# Nanobody substitutions against a DUF1902 domain-containing protein

The nanobody covered a surface of β-strands and adjoining loops on a DUF1902 domain-containing protein from unclassified Candidatus Omnitrophota. The strands presented aromatic and aliphatic side chains, while the loops carried most of the site's charges. Every structure and binding outcome described here was predicted computationally, not measured.

Target sequence: MGDKGGFMKIGGKSVTIFKMKNRKGYAAICDDHLTEGITQNQAIDRMEKAVNRTMKKLLRQKKN

Starting nanobody: QVQLVESGGGLVQPGGSLRLSCAASGSISSFELMGWYRQAPGEQRESVASMIDPDLLIYADSVKGRFTISRDNAKNTVALQMNSLKPEDTAVYYCHAVERVHRRFNAYWGQGTQVTVSS

The predicted pose of the binder on its target:
């Protein structure tokens, strides 16, 4: 991961991490999700939760 | 409501070049991020290049040195110059933008433009 930003994967999904220009901290973007954190790891942890919530919802819809 | 429209896709031989363009209905300087994703058949959509700011450009390792993202504020467009194209670059390419509105984020996607690299 570069010092200002980079790409990574969460659950096979492409995630963009970058240092925000008009605010302190970092943002993570995946599909239609955006999360923030004071550190890269915080933004990433919050993104993992958002992605997991979406995956859990999709699994429930498939059961129905 | 922001609309994104891609153009510039097509069929090209390996080693060739293409230039994709994405026109936006809203000012591109107000976006947190504009960029390009691609999706090949049977694969998940993946990030190709992102521009957060003219001095902060992010590229996938597979395209570094070959692709260049740029913007034209006067035309309100973002472009992806794709050089030294390979068959594995074959995909539908999508323009993507994210804006912050107060405490919310809005994501926008273009319709996609097909890029095919084949002999």
């Amino acid at each position: 991961m570069g010092d200002k930003g980079g790409f990574m994967k969460i659950g096979g999904k492409s995630v963009t991490i970058f240092k925000m220009k008009n605010r302190k901290g970092y943002a993570a973007i995946c599909d239609d999700h955006l999360t923030e954190g004071i550190t890269q790891n915080q933004a990433i942890d919050r993104m993992e939760k958002a992605v997991n919530r979406t995956m859990k919802k999709l699994l429930r819809q498939k059961k129905n | 409501q922001v609309q994104l429209v891609e153009s510039g896709g097509g069929l090209v031989q390996p080693g060739g070049s293409l230039r994709l363009s994405c026109a936006a209905s809203g000012s591109i300087s107000s976006f947190e991020l504009m960029g390009w994703y691609r999706q090949a058949p049977g694969e998940q959509r993946e990030s190709v290049a992102s521009m957060i700011d003219p001095d902060l450009l992010i590229y996938a390792d597979s395209v570094k040195g070959r692709f260049t993202i740029s913007r034209d504020n006067a035309k309100n467009t973002v472009a992806l110059q794709m050089n030294s194209l390979k068959p594995e670059d074959t995909a539908v390419y999508y323009c993507h933008a994210v804006e912050r509105v107060h405490r919310r984020f809005n994501a926008y996607w273009g319709q996609g433009t097909q890029v095919t690299v084949s002999s």

Numbering runs sequentially along each chain, without an antibody scheme. At the start, the binder's CDR2 and nearby framework covered target Lys4 through Phe7, with CDR2 also reaching Phe18 and Lys21. CDR1 rested on target Thr16, Phe18 and Ile29, and CDR3 met target Arg23, Ile29, Asp32, Leu34 and Glu36.

## I52W

I52W in CDR2 made predicted binding much weaker than that of the starting design. Binder Ile52 had rested against target Phe18, whereas the tryptophan variant could not be placed reliably. The indole may have been too bulky for that space.

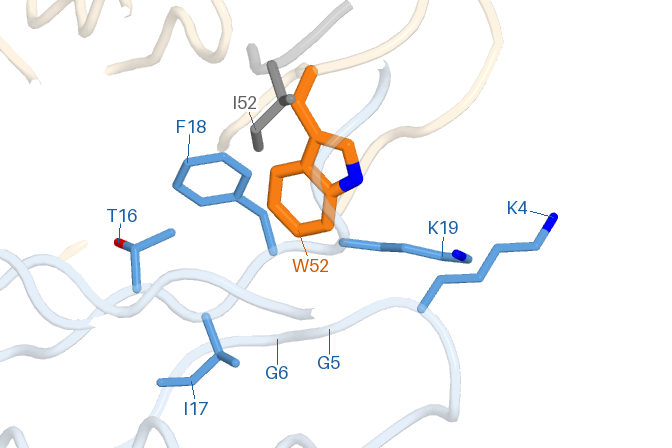
I52W near target Thr16, Phe18 and Lys19, with the old side chain in gray, the new one in orange and target residues in blue. In every panel, a dashed line is a polar contact in that particular model; the text goes by what most predictions agree on, which may be fewer bonds.

## I58F

With I58F in CDR2, predicted binding was stronger, and this variant became the running best. Binder Phe58 kept the isoleucine's contacts with target Gly5, Gly6 and Phe7 and extended to Thr16 and Phe18. A flat ring plausibly suited the exposed glycine backbone and its aromatic neighbours. Elsewhere, binder Arg45 gained a salt bridge to target Asp31, while binder Ala60 left target Phe7.

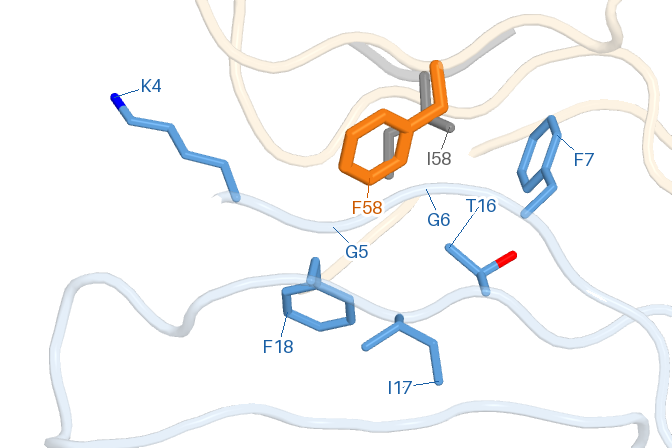
I58F beside target Gly5, Gly6, Phe7, Thr16 and Phe18.

## F31L and F105W

Pairing F31L in CDR1 with F105W in CDR3 had a negative predicted effect. Neither side chain at binder position 31 touched the target consistently. Binder Phe105 had met only target Leu34; tryptophan added Phe18, Met20, Ala27 and a hydrogen bond to Glu36. These richer contacts did not explain the decline.

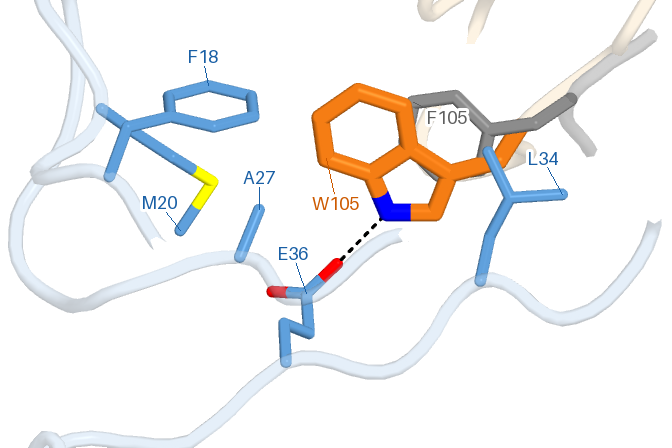
F105W among target Phe18, Met20, Ala27, Leu34 and Glu36.

## F58L and A107D

Predicted binding was weaker with F58L in CDR2 and A107D in CDR3. Binder Leu58 still covered target Gly5 through Phe7 but fell short of Thr16 and Phe18. Binder Ala107 had lain against target Asp32, whereas aspartate only grazed Asp31, which lost its salt bridge to binder Arg45. Reduced packing, repulsion from the acidic loop, or both could have been responsible.

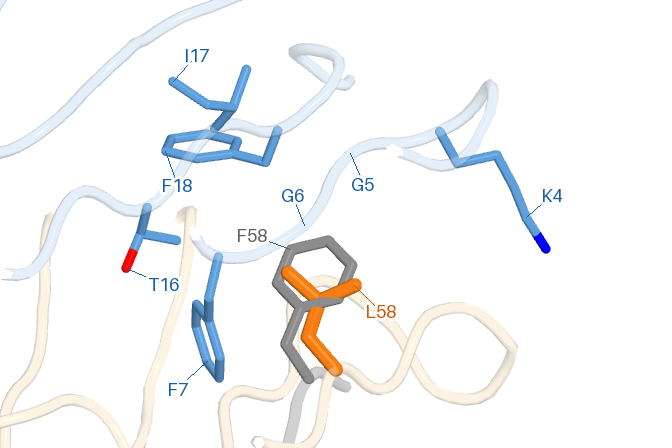
F58L with target Gly5, Gly6, Phe7, Thr16 and Phe18.

## F105W

On its own, F105W left predicted binding about the same and was not carried forward. Binder Trp105 again reached beyond target Leu34 to Phe18, Met20 and Ala27, and hydrogen-bonded to Glu36. Binder Glu32 settled against target Phe18, but binder Leu33 lost target Thr16 and Ile29, perhaps cancelling the gains. The comparison implicated F31L in the earlier pair's decline, possibly through the shape of CDR1.

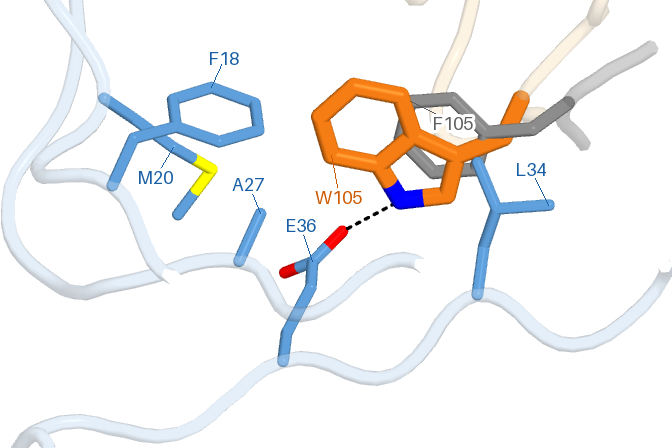
F105W facing target Phe18, Met20, Leu34 and Glu36.

## R100F and A107S

The CDR3 substitutions R100F and A107S together weakened predicted binding. Binder Arg100 had formed a salt bridge with target Glu36 while lying against the like-charged target Arg23. Phenylalanine kept the Arg23 contact but gave up the bridge. Binder Ser107 lost alanine's contact with target Asp32, and binder Gln44 and Arg45 parted from target Gly12 and Asp31, respectively. Either substitution could have carried the cost.

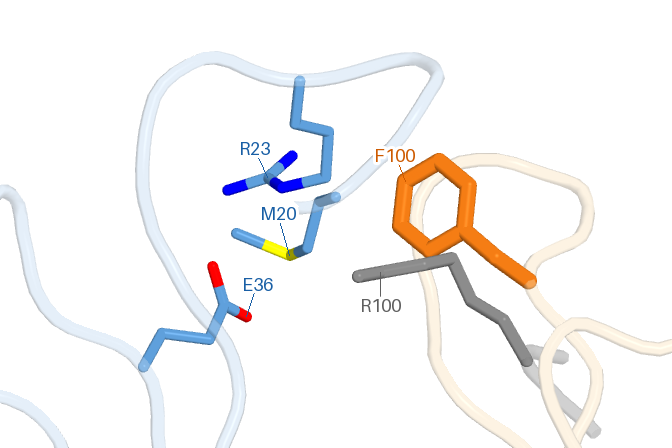
R100F near target Met20, Arg23 and Glu36.

## L56S and Y59I

L56S and Y59I, both in CDR2, had a large negative predicted effect. Binder Leu56 had leaned on target Lys4, and binder Tyr59 had only brushed target Phe7. The variant gave no dependable binding geometry. Serine may have removed useful nonpolar contact along the lysine chain, or losing the tyrosine may have unsettled CDR2.

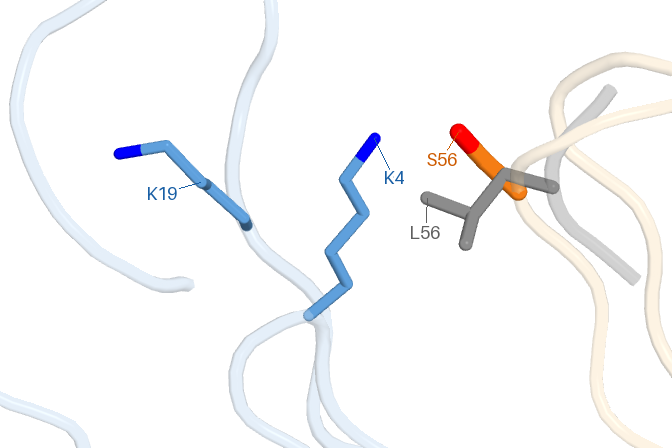
L56S laid onto the earlier design's pose, near target Lys4 and Lys19.

## R100Y

Predicted binding became much weaker with R100Y in CDR3. Binder Tyr100 lay against target Arg23 and hydrogen-bonded to it, but the salt bridge to target Glu36 was gone. Binder Phe58 also lost target Phe18, and binder Gln44 lost target Gly12. New CDR1 contacts with target Phe18 and Lys21 did not compensate, suggesting that arginine's charge pairing was worth more than relief from the nearby like charge.

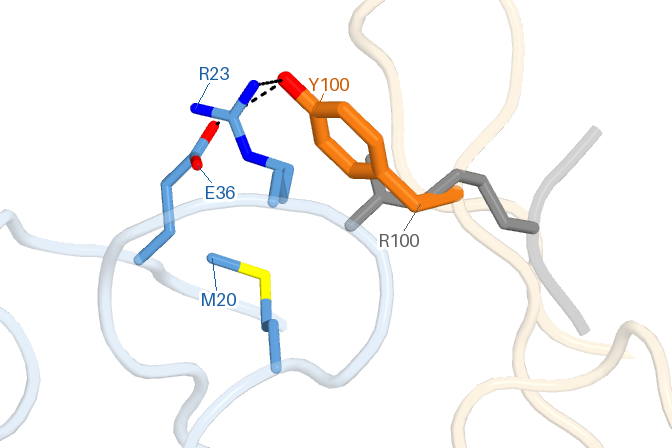
R100Y alongside target Met20, Arg23 and Glu36.

## E32V

For E32V in CDR1, the predicted effect was strongly negative. Binder Glu32 had made only glancing contact with target Phe18, yet the valine variant had no reliable placement. So slight a contact did not explain the result; a β-branched, nonpolar residue may have disturbed the loop.

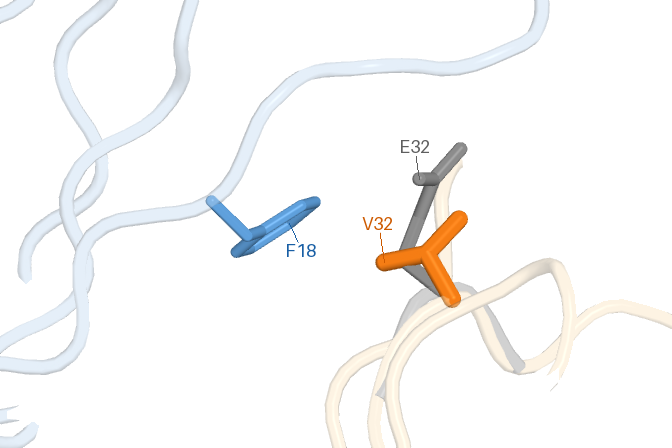
E32V superimposed on the earlier design's pose, beside target Phe18.

## F58V and F105W

Combining F58V in CDR2 with F105W in CDR3 gave much weaker predicted binding. Of the patch that binder Phe58 had covered, valine retained only target Phe7, while binder Trp105 again spread across the strands. The nanobody shifted, gaining CDR1 contacts with target Phe18 and Lys21 but losing framework contacts with target Phe7, Gly12 and Asp31. Since F105W alone had been neutral, the small valine was the likely cause.

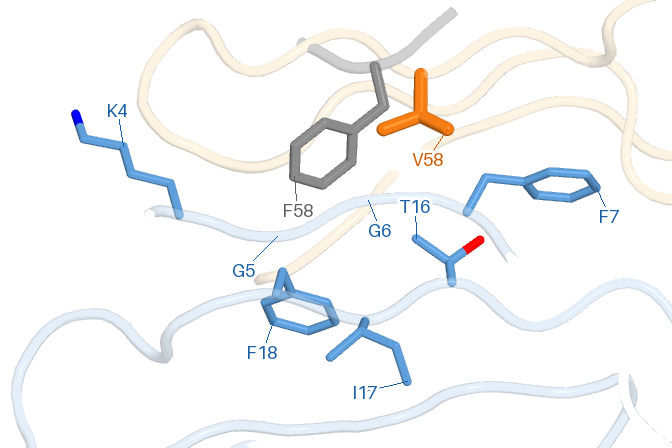
F58V with target Gly5, Gly6, Phe7 and Phe18.

## S50R and D53Y

The variant carrying S50R and D53Y in CDR2 was predicted to bind much more weakly. Binder Ser50 had sat against target Phe7, and binder Asp53 had scarcely reached target Lys21. No trustworthy complex emerged after the change. Arginine may have crowded a space suited to serine, although the tyrosine's share could not be separated.

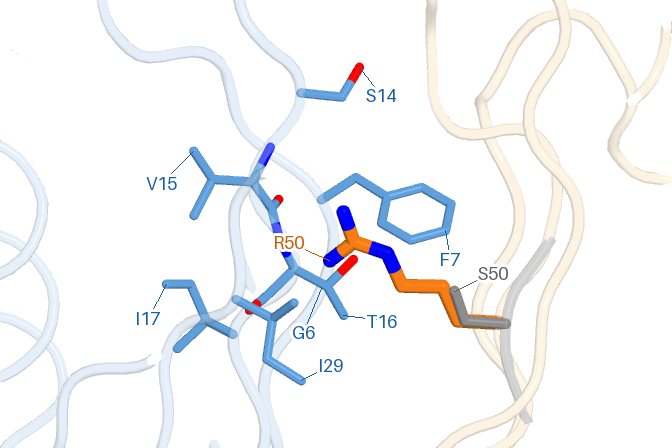
S50R laid onto the earlier design's pose, near target Phe7, Ser14, Thr16 and Ile29.

## F58Y and Y59K

A large negative predicted effect followed F58Y and Y59K in CDR2. Binder Phe58 had spanned the patch from target Gly5 across to Phe18, with binder Tyr59 at the edge of target Phe7. The variant could not be positioned with confidence. Burying a hydroxyl at position 58 might have been costly, but this was also another unfavorable pair that removed binder Tyr59.

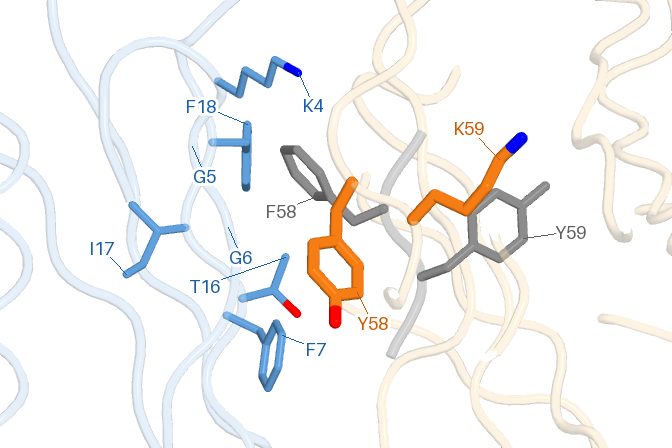
F58Y and Y59K beside target Gly6, Phe7, Thr16 and Phe18.

## L56Y and F58W

With L56Y and F58W in CDR2, predicted binding was much weaker. Binder Leu56 and Phe58 had together covered target Lys4 through Phe7, Thr16 and Phe18, and their replacements left the binding geometry uncertain. Enlarging both side chains may have overfilled this region, though neither substitution was tested alone.

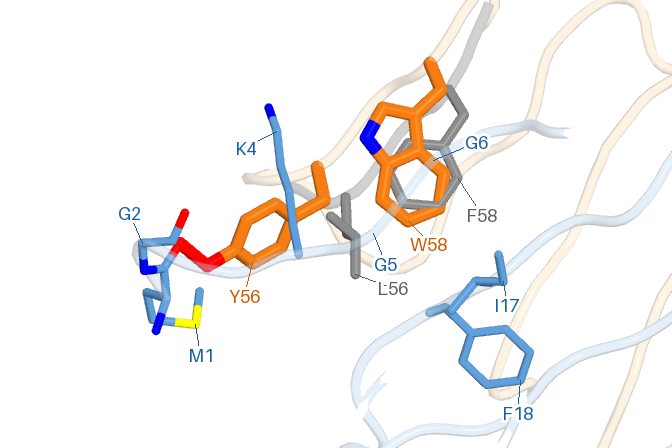
L56Y and F58W near target Lys4, Gly5, Gly6 and Phe18.

## F105W and A107Q

F105W with A107Q in CDR3 had a positive predicted effect, and both joined I58F in the running best. Binder Trp105 covered target Phe18, Met20, Ala27 and Leu34 and hydrogen-bonded to Glu36. Binder Gln107 traded alanine's contact with target Asp32 for packing against Leu34 and a hydrogen bond to the Asp31 backbone. CDR1 gained contacts with target Lys21, while binder Leu33 lost target Thr16 and Ile29, and binder Gln44 lost target Gly12.

Because F105W alone had been neutral, glutamine appeared to make the difference, at least alongside tryptophan. Its long, uncharged side chain could plausibly reach the acidic loop without repulsion.

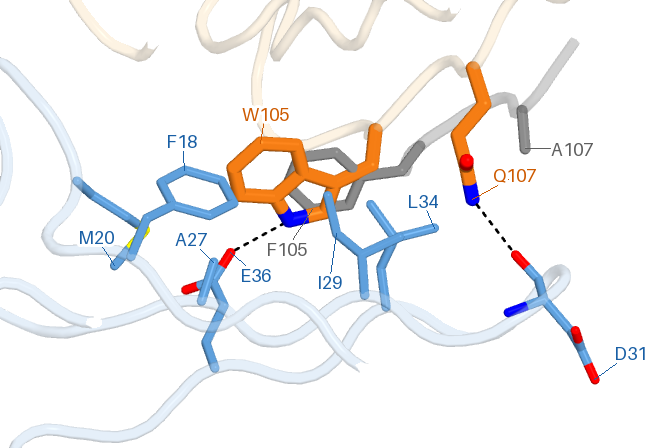
F105W and A107Q among target Phe18, Met20, Asp31, Leu34 and Glu36.

## R100F

Added to the new running best, R100F in CDR3 made predicted binding weaker. Binder Phe100 stayed against target Arg23 but could not replace arginine's salt bridge to target Glu36. A new hydrogen bond from binder Glu32 to target Asn22 did not offset this. Every aromatic replacement tried here had lost the bridge, supporting its importance, although that alone did not explain why tyrosine had fared worse.

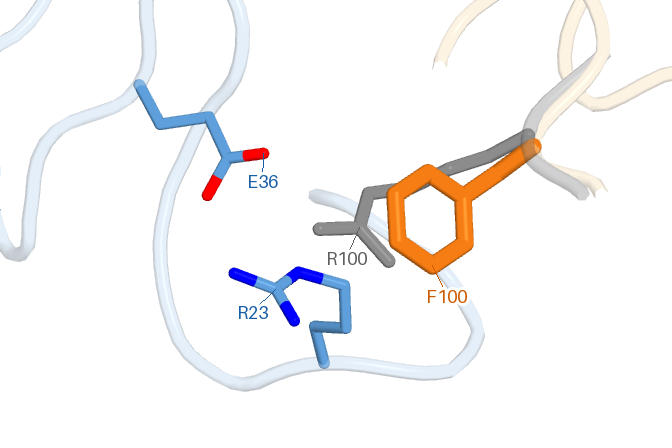
R100F beside target Arg23 and Glu36.

## E32Q and I52V

Predicted binding was stronger with E32Q in CDR1 and I52V in CDR2, and both were kept. Binder Gln32 preserved glutamate's packing against target Phe18 and Lys21 and its hydrogen bond to the Lys21 backbone. Binder Val52 still met target Phe18 and now rested against Lys21, where isoleucine had made a backbone hydrogen bond.

Binder Ser29 gained a backbone hydrogen bond to target Lys21, and binder Phe58 reached target Lys4, although binder Arg71 came close to the like-charged Lys21. These conservative substitutions may have let the loops settle more closely, but neither could be credited alone.

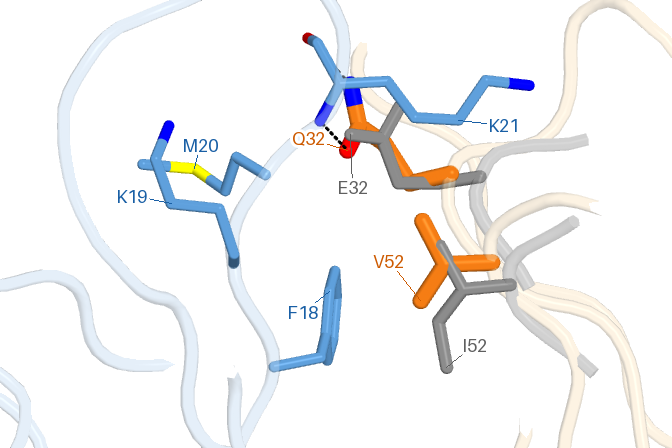
E32Q and I52V near target Phe18, Met20 and Lys21.

## The design with E32Q, I52V, I58F, F105W and A107Q

The best design overall carried these five substitutions. Its predicted binding was much stronger than the starting nanobody's, and its interface was modelled with confidence.

Final sequence: QVQLVESGGGLVQPGGSLRLSCAASGSISSFQLMGWYRQAPGEQRESVASMVDPDLLFYADSVKGRFTISRDNAKNTVALQMNSLKPEDTAVYYCHAVERVHRRWNQYWGQGTQVTVSS

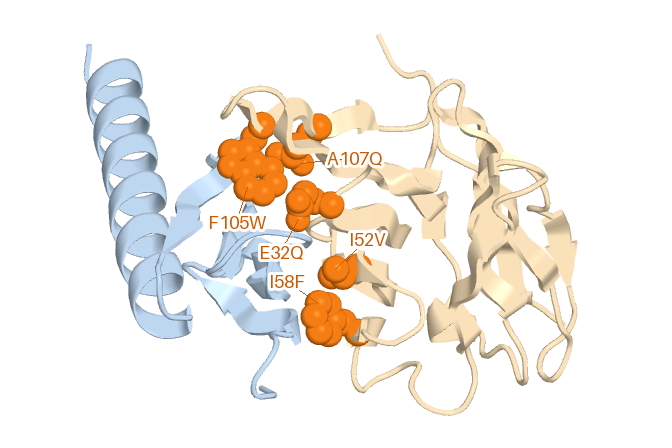
The whole final complex, with the target in pale blue, the binder in pale orange and side chains that differ from the start as orange spheres.

## What this target wants from a binder

The predictions favored closely fitted nonpolar coverage of target Phe7, Phe18 and the neighbouring glycines. Phenylalanine served best at binder position 58: aliphatic residues covered less, and tyrosine or tryptophan appeared only in unfavorable pairs. Around it, the favored design kept a small Ser50, a compact Val52 and a nonpolar Leu56. In CDR1, polar Gln32 and backbone hydrogen bonds engaged target Lys21.

In CDR3, the predictions favored Arg100 for its salt bridge to target Glu36, despite target Arg23 nearby. Binder Trp105 covered the hydrophobic strand surface, but improved predicted binding only together with Gln107, a neutral hydrogen-bonding partner for the target's acidic loop.

The predictions argued against tryptophan at binder position 52, valine at 32, aromatics at 100 and probably leucine at 31. Evidence against aspartate or serine at 107, or against replacing binder Ser50, Asp53, Leu56 or Tyr59, came only from paired substitutions and was less certain. Overall, they favored extending the binder's reach while preserving its aromatic packing and the salt bridge to target Glu36.